# Reshaping a nanobody against a fungal CFEM domain

The target is a CFEM domain-containing protein from Hypocreomycetidae: MHLTAAIVAFCAIAVSAQDLGGLPECAKPCFIDNFPKSGCSNPNDYSCLCQSKNYIEAVTGCVVQKCQGTDLLDARQWAAEKCKAAGHPI

The starting binder is a nanobody (VHH) of 122 residues: QVQLVESGGGVVQAGGSLRLSCAASGSTDNIFWYAWYRQAPGNVRRLVAAILAENGKTNYEDSVRGRFTISRDNAENTVSLQMNSLKPEDTAIYYCNVNLGSRSLFSLDESWGQGTQVTVSS

The predicted pose of the binder on its target:
């Protein structure tokens, strides 16, 4: 019987994904690749991420390099709304 | 607080040029970017051009690229929009905007000018 192994694998996959739905594609690597700089344990914990100066600066610099036109504005709106929703508007 | 005063709007024939200016005053040290938006009748306000305060990098809406130039005068805290080869579809109210997030994409803190009308007749 292999119930335990299957359950662990499924739960691990579901917990590890960073939810970037609605974020422009040009910005997604910026959020993902800079997560290690955050000092946070959960990539979806915007209460932690929005208080991490290193993460905010790294993502900001990355997005302004990678995104142009309306994608830059859409990424800004998305990011700022996440922090506002987490109770930490910047 | 940042106060924005726009100037330079008016009526121009298609193919002509206008230069918009926006003077920023107050707590300008925290400006992340300067932008021009426009709103045509019956439409939402849309980005036209932006310039980052940190490094001068510019972004343009596709429909104005090559015709419009955003620039910043550091000495006077002004941002300008040079609009060349104007078309009737450029008719809109143009708004100056600053983002006040001090090096942060994550900030919603911003200020807007009152708008200046640009009308391009055919």
């Amino acid at each position: 019987m292999h119930l335990t192994a299957a359950i662990v694998a499924f739960c691990a996959i579901a917990v590890s994904a960073q939810d970037l739905g609605g974020l422009p594609e040009c910005a997604k690597p910026c959020f993902i690749d800079n997560f290690p700089k955050s000092g946070c344990s959960n990539p979806n914990d915007y209460s932690c991420l929005c208080q991490s100066k290193n993460y905010i600066e790294a993502v900001t610099g990355c997005v302004v390099q990678k995104c142009q036109g309306t994608d830059l504005l859409d990424a800004r709106q998305w990011a700022a709304e996440k922090c506002k929703a987490a109770g930490h508007p910047i | 607080q940042v106060q924005l005063v726009e100037s330079g709007g008016g009526v121009v024939q298609a193919g002509g040029s206008l230069r918009l200016s926006c003077a920023a005053s107050g707590s300008t040290d925290n400006i992340f970017w300067y932008a021009w938006y426009r709103q045509a009748p019956g439409n939402v306000r849309r980005l036209v051009a932006a310039i980052l305060a940190e490094n001068g990098k510019t972004n343009y809406e596709d429909s104005v690229r090559g015709r419009f130039t955003i620039s910043r005068d550091n000495a006077e805290n002004t941002v300008s929009l040079q609009m060349n080869s104007l078309k009737p579809e450029d008719t809109a109210i143009y708004y100056c905007n600053v983002n006040l997030g001090s090096r942060s994409l994550f900030s919603l803190d911003e200020s807007w000018g009152q708008g200046t009308q640009v009308t391009v007749s055919s």

The site is mostly helical. Target F31, I56, V59, A79 and C83 form a hydrophobic patch that holds the binder's CDR3, with T60 and R76 alongside. CDR1 and CDR2 meet the target around V64 and the C67–G69 loop, while the framework leans on target L73.

Numbering is sequential along each chain and follows no antibody scheme. All structures and binding effects here are computed, not measured. Each step mutates the parent, meaning the best design so far, and is compared with it.

## 1. E54K

Binder E54, in CDR2, has no stable contact with the target. Reversing its charge is predicted to improve binding, and this variant becomes the parent. K54 makes no stable contact either, so the contacts leave the gain unexplained.

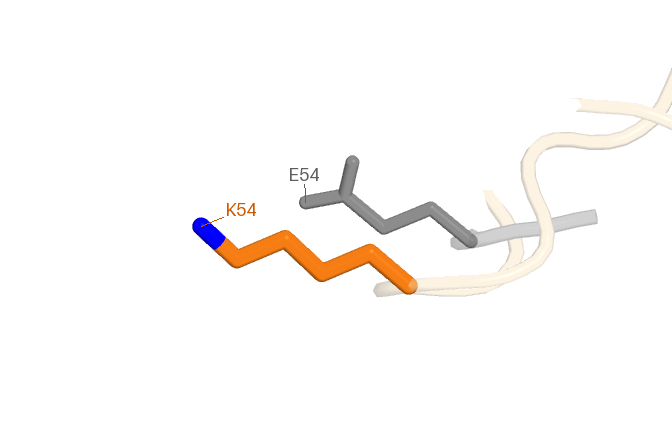
E54K, with no target residue near enough to draw; close-ups show old side chains in gray, new ones in orange and target residues in blue. Dashes in these pictures mark polar contacts in a single prediction; a bond that most other predictions lack is treated as absent in the text.

## 2. L108S

In CDR3, L108 rests against target R76, Q77 and A80. The mutation is expected to hurt and is dropped. S108 forms a main-chain hydrogen bond with target I90, and binder L105 reaches target A79, but in this parent these apparently do not repay the lost leucine packing.

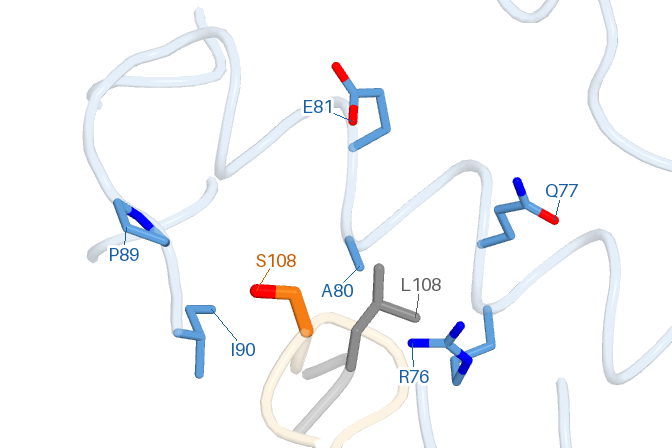
L108S beside target R76, Q77, A80 and I90.

## 3. K57I + L108S

Binder K57, in CDR2, hydrogen-bonds to the backbone of target V64, and L108 covers target R76, Q77 and A80. The double mutant is a poorer predicted binder, so the parent stays. I57 finds no lasting contact, and S108 only grazes the target. Since L108S is unfavorable alone, this says little about K57I.

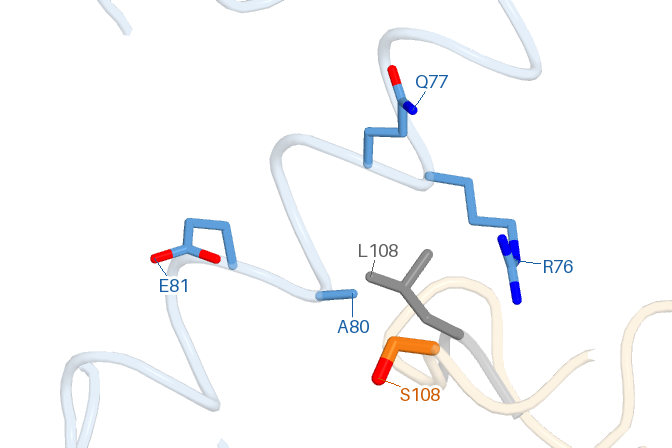
L108S near target R76, Q77, A80 and E81.

## 4. S107T

S107, in CDR3, hydrogen-bonds to the backbone of target I90. Threonine is predicted to be strongly deleterious and is not kept. No reliable binding pose emerges. Threonine retains a hydroxyl, so its extra methyl group may crowd the loop.

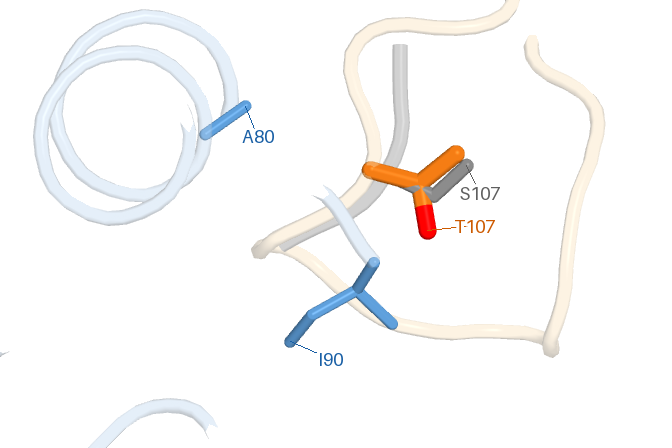
S107T next to target A80 and I90.

## 5. L52N + N59T + S102Y

In CDR2, L52 touches target V64, while N59 lies against target Q68 and hydrogen-bonds to the C67 and G69 backbones. S102, in CDR3, brushes target I90. The variant is predicted to bind much worse and is discarded. Its placement is uncertain. Disturbing two CDR2 contacts is a plausible cause, but no mutation is isolated.

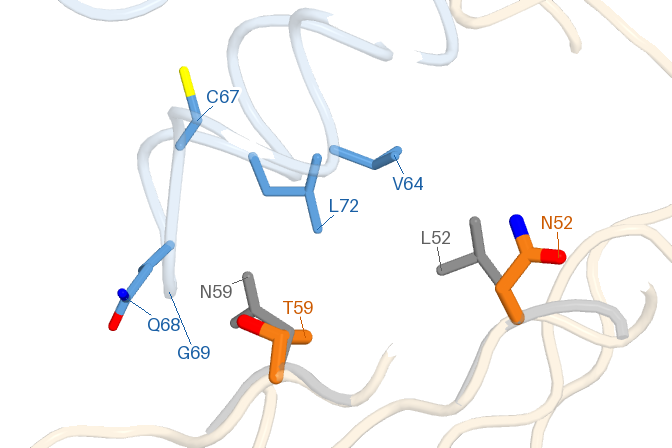
N59T and L52N laid onto the parent's pose, near target V64, C67, Q68 and G69.

## 6. N59D + S104P + S107A

Binder N59 and S107 both hydrogen-bond to the target backbone, while S104 skims target I56, T60 and I90. The combination is expected to hurt badly, and the parent stands. The model cannot place it with confidence. Aspartate and alanine remove hydrogen-bond donors and proline restricts the loop, so any of them could be responsible.

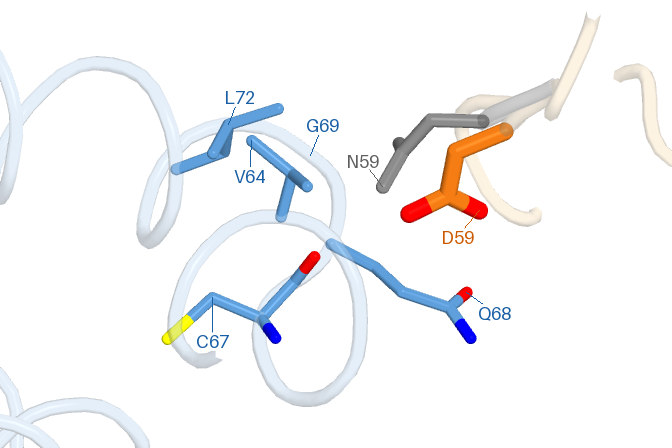
N59D overlaid on the parent's pose, beside target C67, Q68 and G69.

## 7. S107V

Valine replaces the serine that bonds to the backbone of target I90. This is predicted to impair binding and is dropped. V107 touches I90 and bonds to target R76 through its main chain, but has no hydroxyl. Valine and threonine both branch near the backbone, which may suit this spot poorly. The contacts do not explain why threonine fares worse.

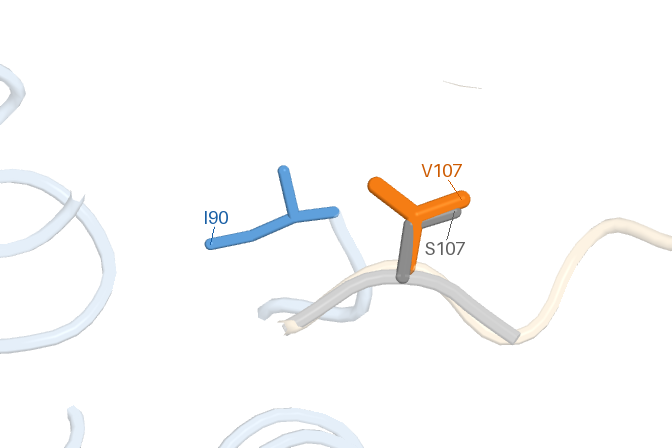
S107V beside target I90.

## 8. L52A + F106T + S107R

Binder L52 touches target V64, and S107 bonds to target I90. F106 nestles among target F31, I56, V59, A79, C83 and I90. The variant is a far poorer predicted binder and is set aside. It has no dependable pose. Threonine probably underfills the hydrophobic patch, though the other mutations may contribute.

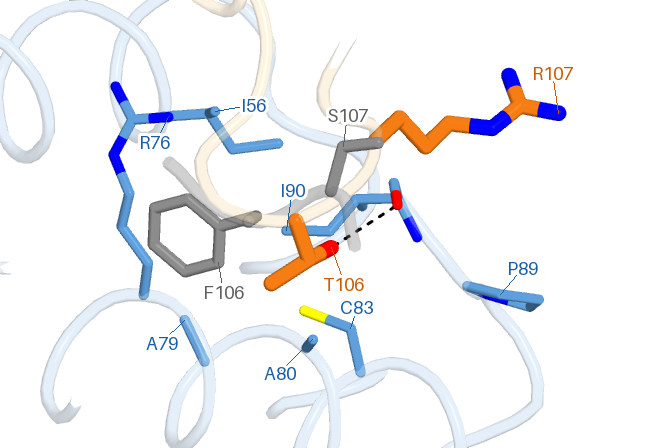
F106T and S107R among target I56, R76, A79, C83 and I90.

## 9. K57W

Tryptophan replaces the lysine that bonds to the backbone of target V64. The variant is predicted to bind worse, leaving the parent in place. W57 only brushes target Q65, so the large ring seems to give up a hydrogen bond for little packing.

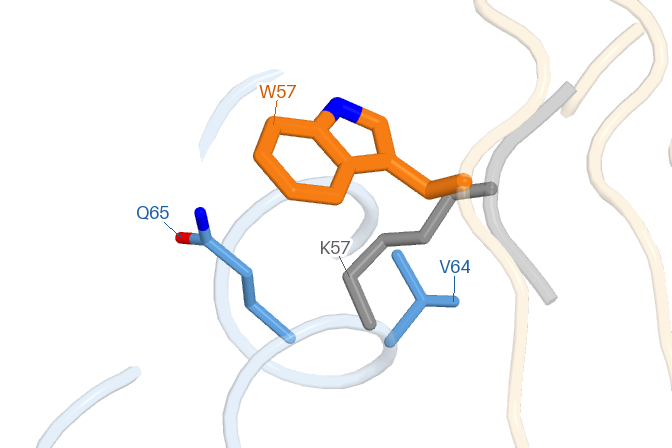
K57W near target V64 and Q65.

## 10. S104F + L105Y + L108Y

Binder S104 sits lightly on the target, and L108 meets target R76, Q77 and A80. L105 contacts target T60, V63, A75 and R76, with a main-chain hydrogen bond to T60. These mutations are predicted to impair binding severely and are dropped. No trustworthy pose results, perhaps because three added rings overcrowd CDR3.

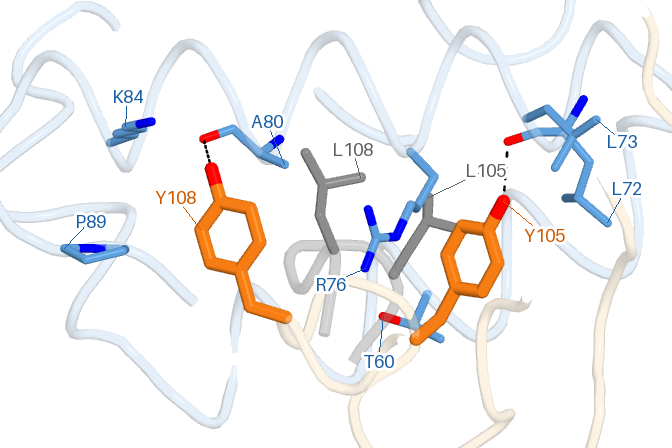
L105Y and L108Y near target T60, L72, R76 and A80.

## 11. K57I + S104G + L105I

Binder K57 bonds to target V64, S104 skims target I56, T60 and I90, and L105 lies between target T60, V63, A75 and R76. The variant is a much better predicted binder and becomes the parent.

I105 keeps the T60 bond and now reaches target F31 and A79. I57 settles against target Q65, while G104 stays in light contact. Binder F32, W33 and V44 gain contacts with target E57, T60 and T70, respectively. Binder F106 and S107 lose theirs with I90, as does N59 with Q68. Glycine's flexibility may help the loop reseat, but no single mutation can be credited.

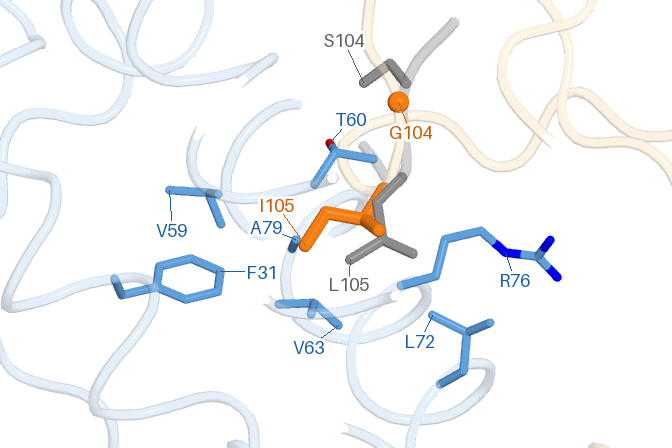
L105I and S104G with target F31, T60, V63, R76 and A79.

## 12. N99L + L108S

In CDR3, N99 grazes target R76, and L108 lies along target R76, Q77 and A80. The pair is predicted to be highly deleterious and is not kept. L99 contacts R76, S108 bonds to the backbone of target P89, and binder N59 and R65 engage target Q68. However, the contacts just gained by binder F32, W33 and V44 disappear, suggesting an unfavorable shift of the whole nanobody.

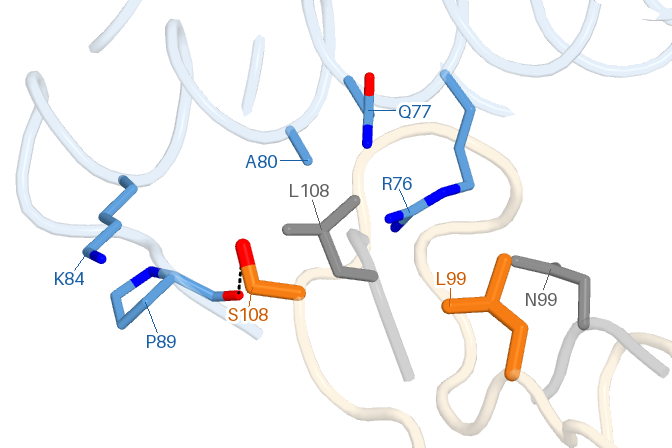
L108S and N99L near target R76, Q77, A80 and P89.

## 13. F106W + L108T

Binder F106 now sits among target F31, Y55, I56, V59, A79 and C83, with L108 against target R76, Q77 and A80. The variant is predicted to bind far worse, so the parent remains. W106 adds contacts with target Y46 and I90 and hydrogen bonds to I56 and T60, while T108 hardly engages. The same F32, W33 and V44 contacts vanish. The larger ring may displace the binder, though L108T could also be responsible.

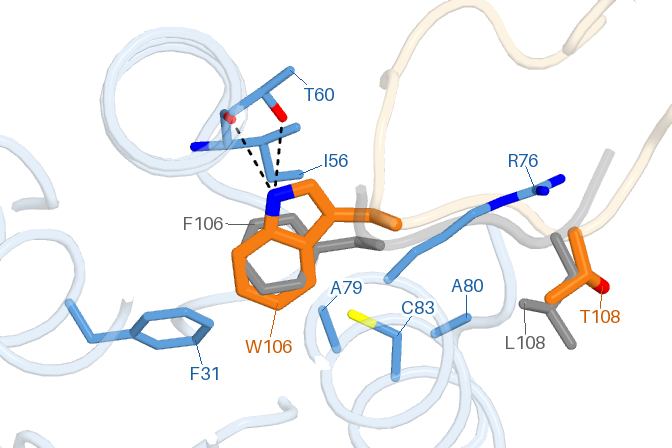
F106W and L108T among target F31, I56, T60, R76 and A80.

## 14. F32K + L108S

F32, in CDR1, rests on target E57 and T60, and L108 on target R76, Q77 and A80. Together the mutations are predicted to be beneficial, giving a new parent.

K32 has no stable contact and S108 only faint ones. Elsewhere, binder K54 reaches target E57, L52 meets target G61, and R103 bonds to the backbone of target C50, although binder W33, V44 and N59 each lose a contact. Removing the ring may let CDR2 approach E57. Given the earlier L108S results, F32K is the likelier contributor, but it is untested alone.

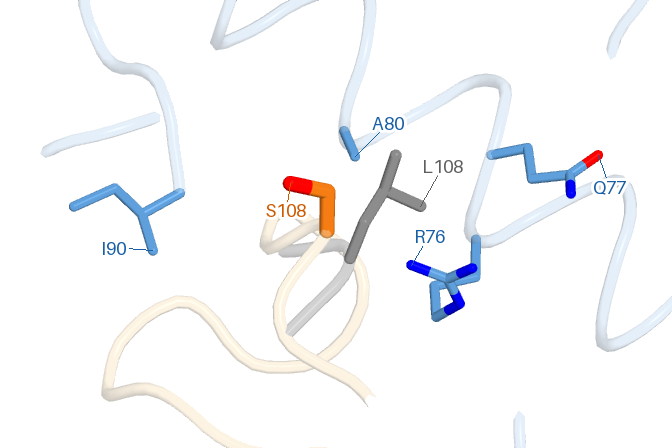
L108S beside target R76, Q77, A80 and I90.

## 15. I57A + I105F + F106I

Binder I57 touches target Q65, while I105 and F106 share the hydrophobic surface around target F31, V59 and A79. The variant is expected to hurt binding greatly and is discarded. Its pose is unresolved. Exchanging the branched and aromatic side chains may spoil the fit, though I57A could matter too.

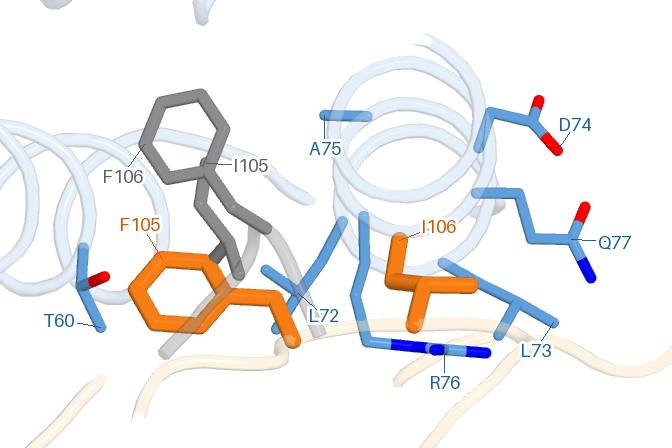
I105F and F106I laid onto the parent's pose, near target T60, L72, A75 and R76.

## 16. I57L + I105L + E110D

Binder I57 meets target Q65, I105 lies between target F31, V59, T60, V63, R76 and A79, and E110 forms a salt bridge with target R76. The combination is predicted to be neutral, and the parent is retained. L57 still touches Q65, L105 keeps nearly all its contacts, and D110 preserves the salt bridge. This suggests that isoleucine at 105 does not by itself explain step 11.

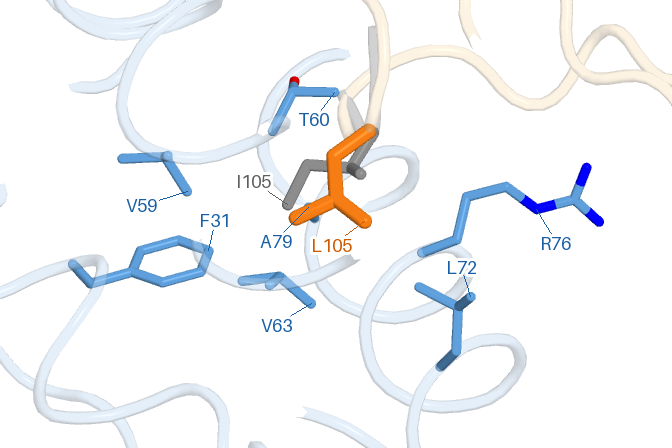
I105L among target F31, T60, V63, R76 and A79.

## What the target wants

The best design, from step 14, carries F32K + E54K + K57I + S104G + L105I + L108S and is predicted to bind far better than the start, with a confidently modelled interface: QVQLVESGGGVVQAGGSLRLSCAASGSTDNIKWYAWYRQAPGNVRRLVAAILAKNGITNYEDSVRGRFTISRDNAENTVSLQMNSLKPEDTAIYYCNVNLGSRGIFSSDESWGQGTQVTVSS

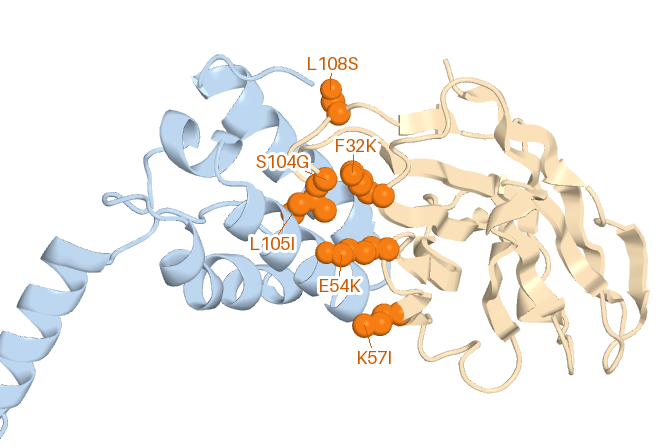
The final complex, with the target in pale blue, the binder in pale orange and mutated side chains as orange spheres.

The predictions favor a hydrophobic CDR3 tip: isoleucine or leucine at 105 and phenylalanine at 106, covering target F31, V59 and A79. Serine is preferred at 107, beside target I90. An acidic residue at 110 pairs with target R76, and glycine at 104 accompanies the largest gain.

In CDR2, the favored design has K54 forming a salt bridge with target E57 and an aliphatic residue at 57 against target Q65. It retains L52 and W33 against target V64, and N59 bonding to the target backbone. Leucine at 108 is preferred early, but serine is accepted alongside K32.

The predictions argue against threonine or valine at 107 and tryptophan at 57. Rings at 105 and replacements for F106 also fare badly, though only tested in combinations. Added contacts alone do not make a better predicted binder, especially when others are lost across the interface.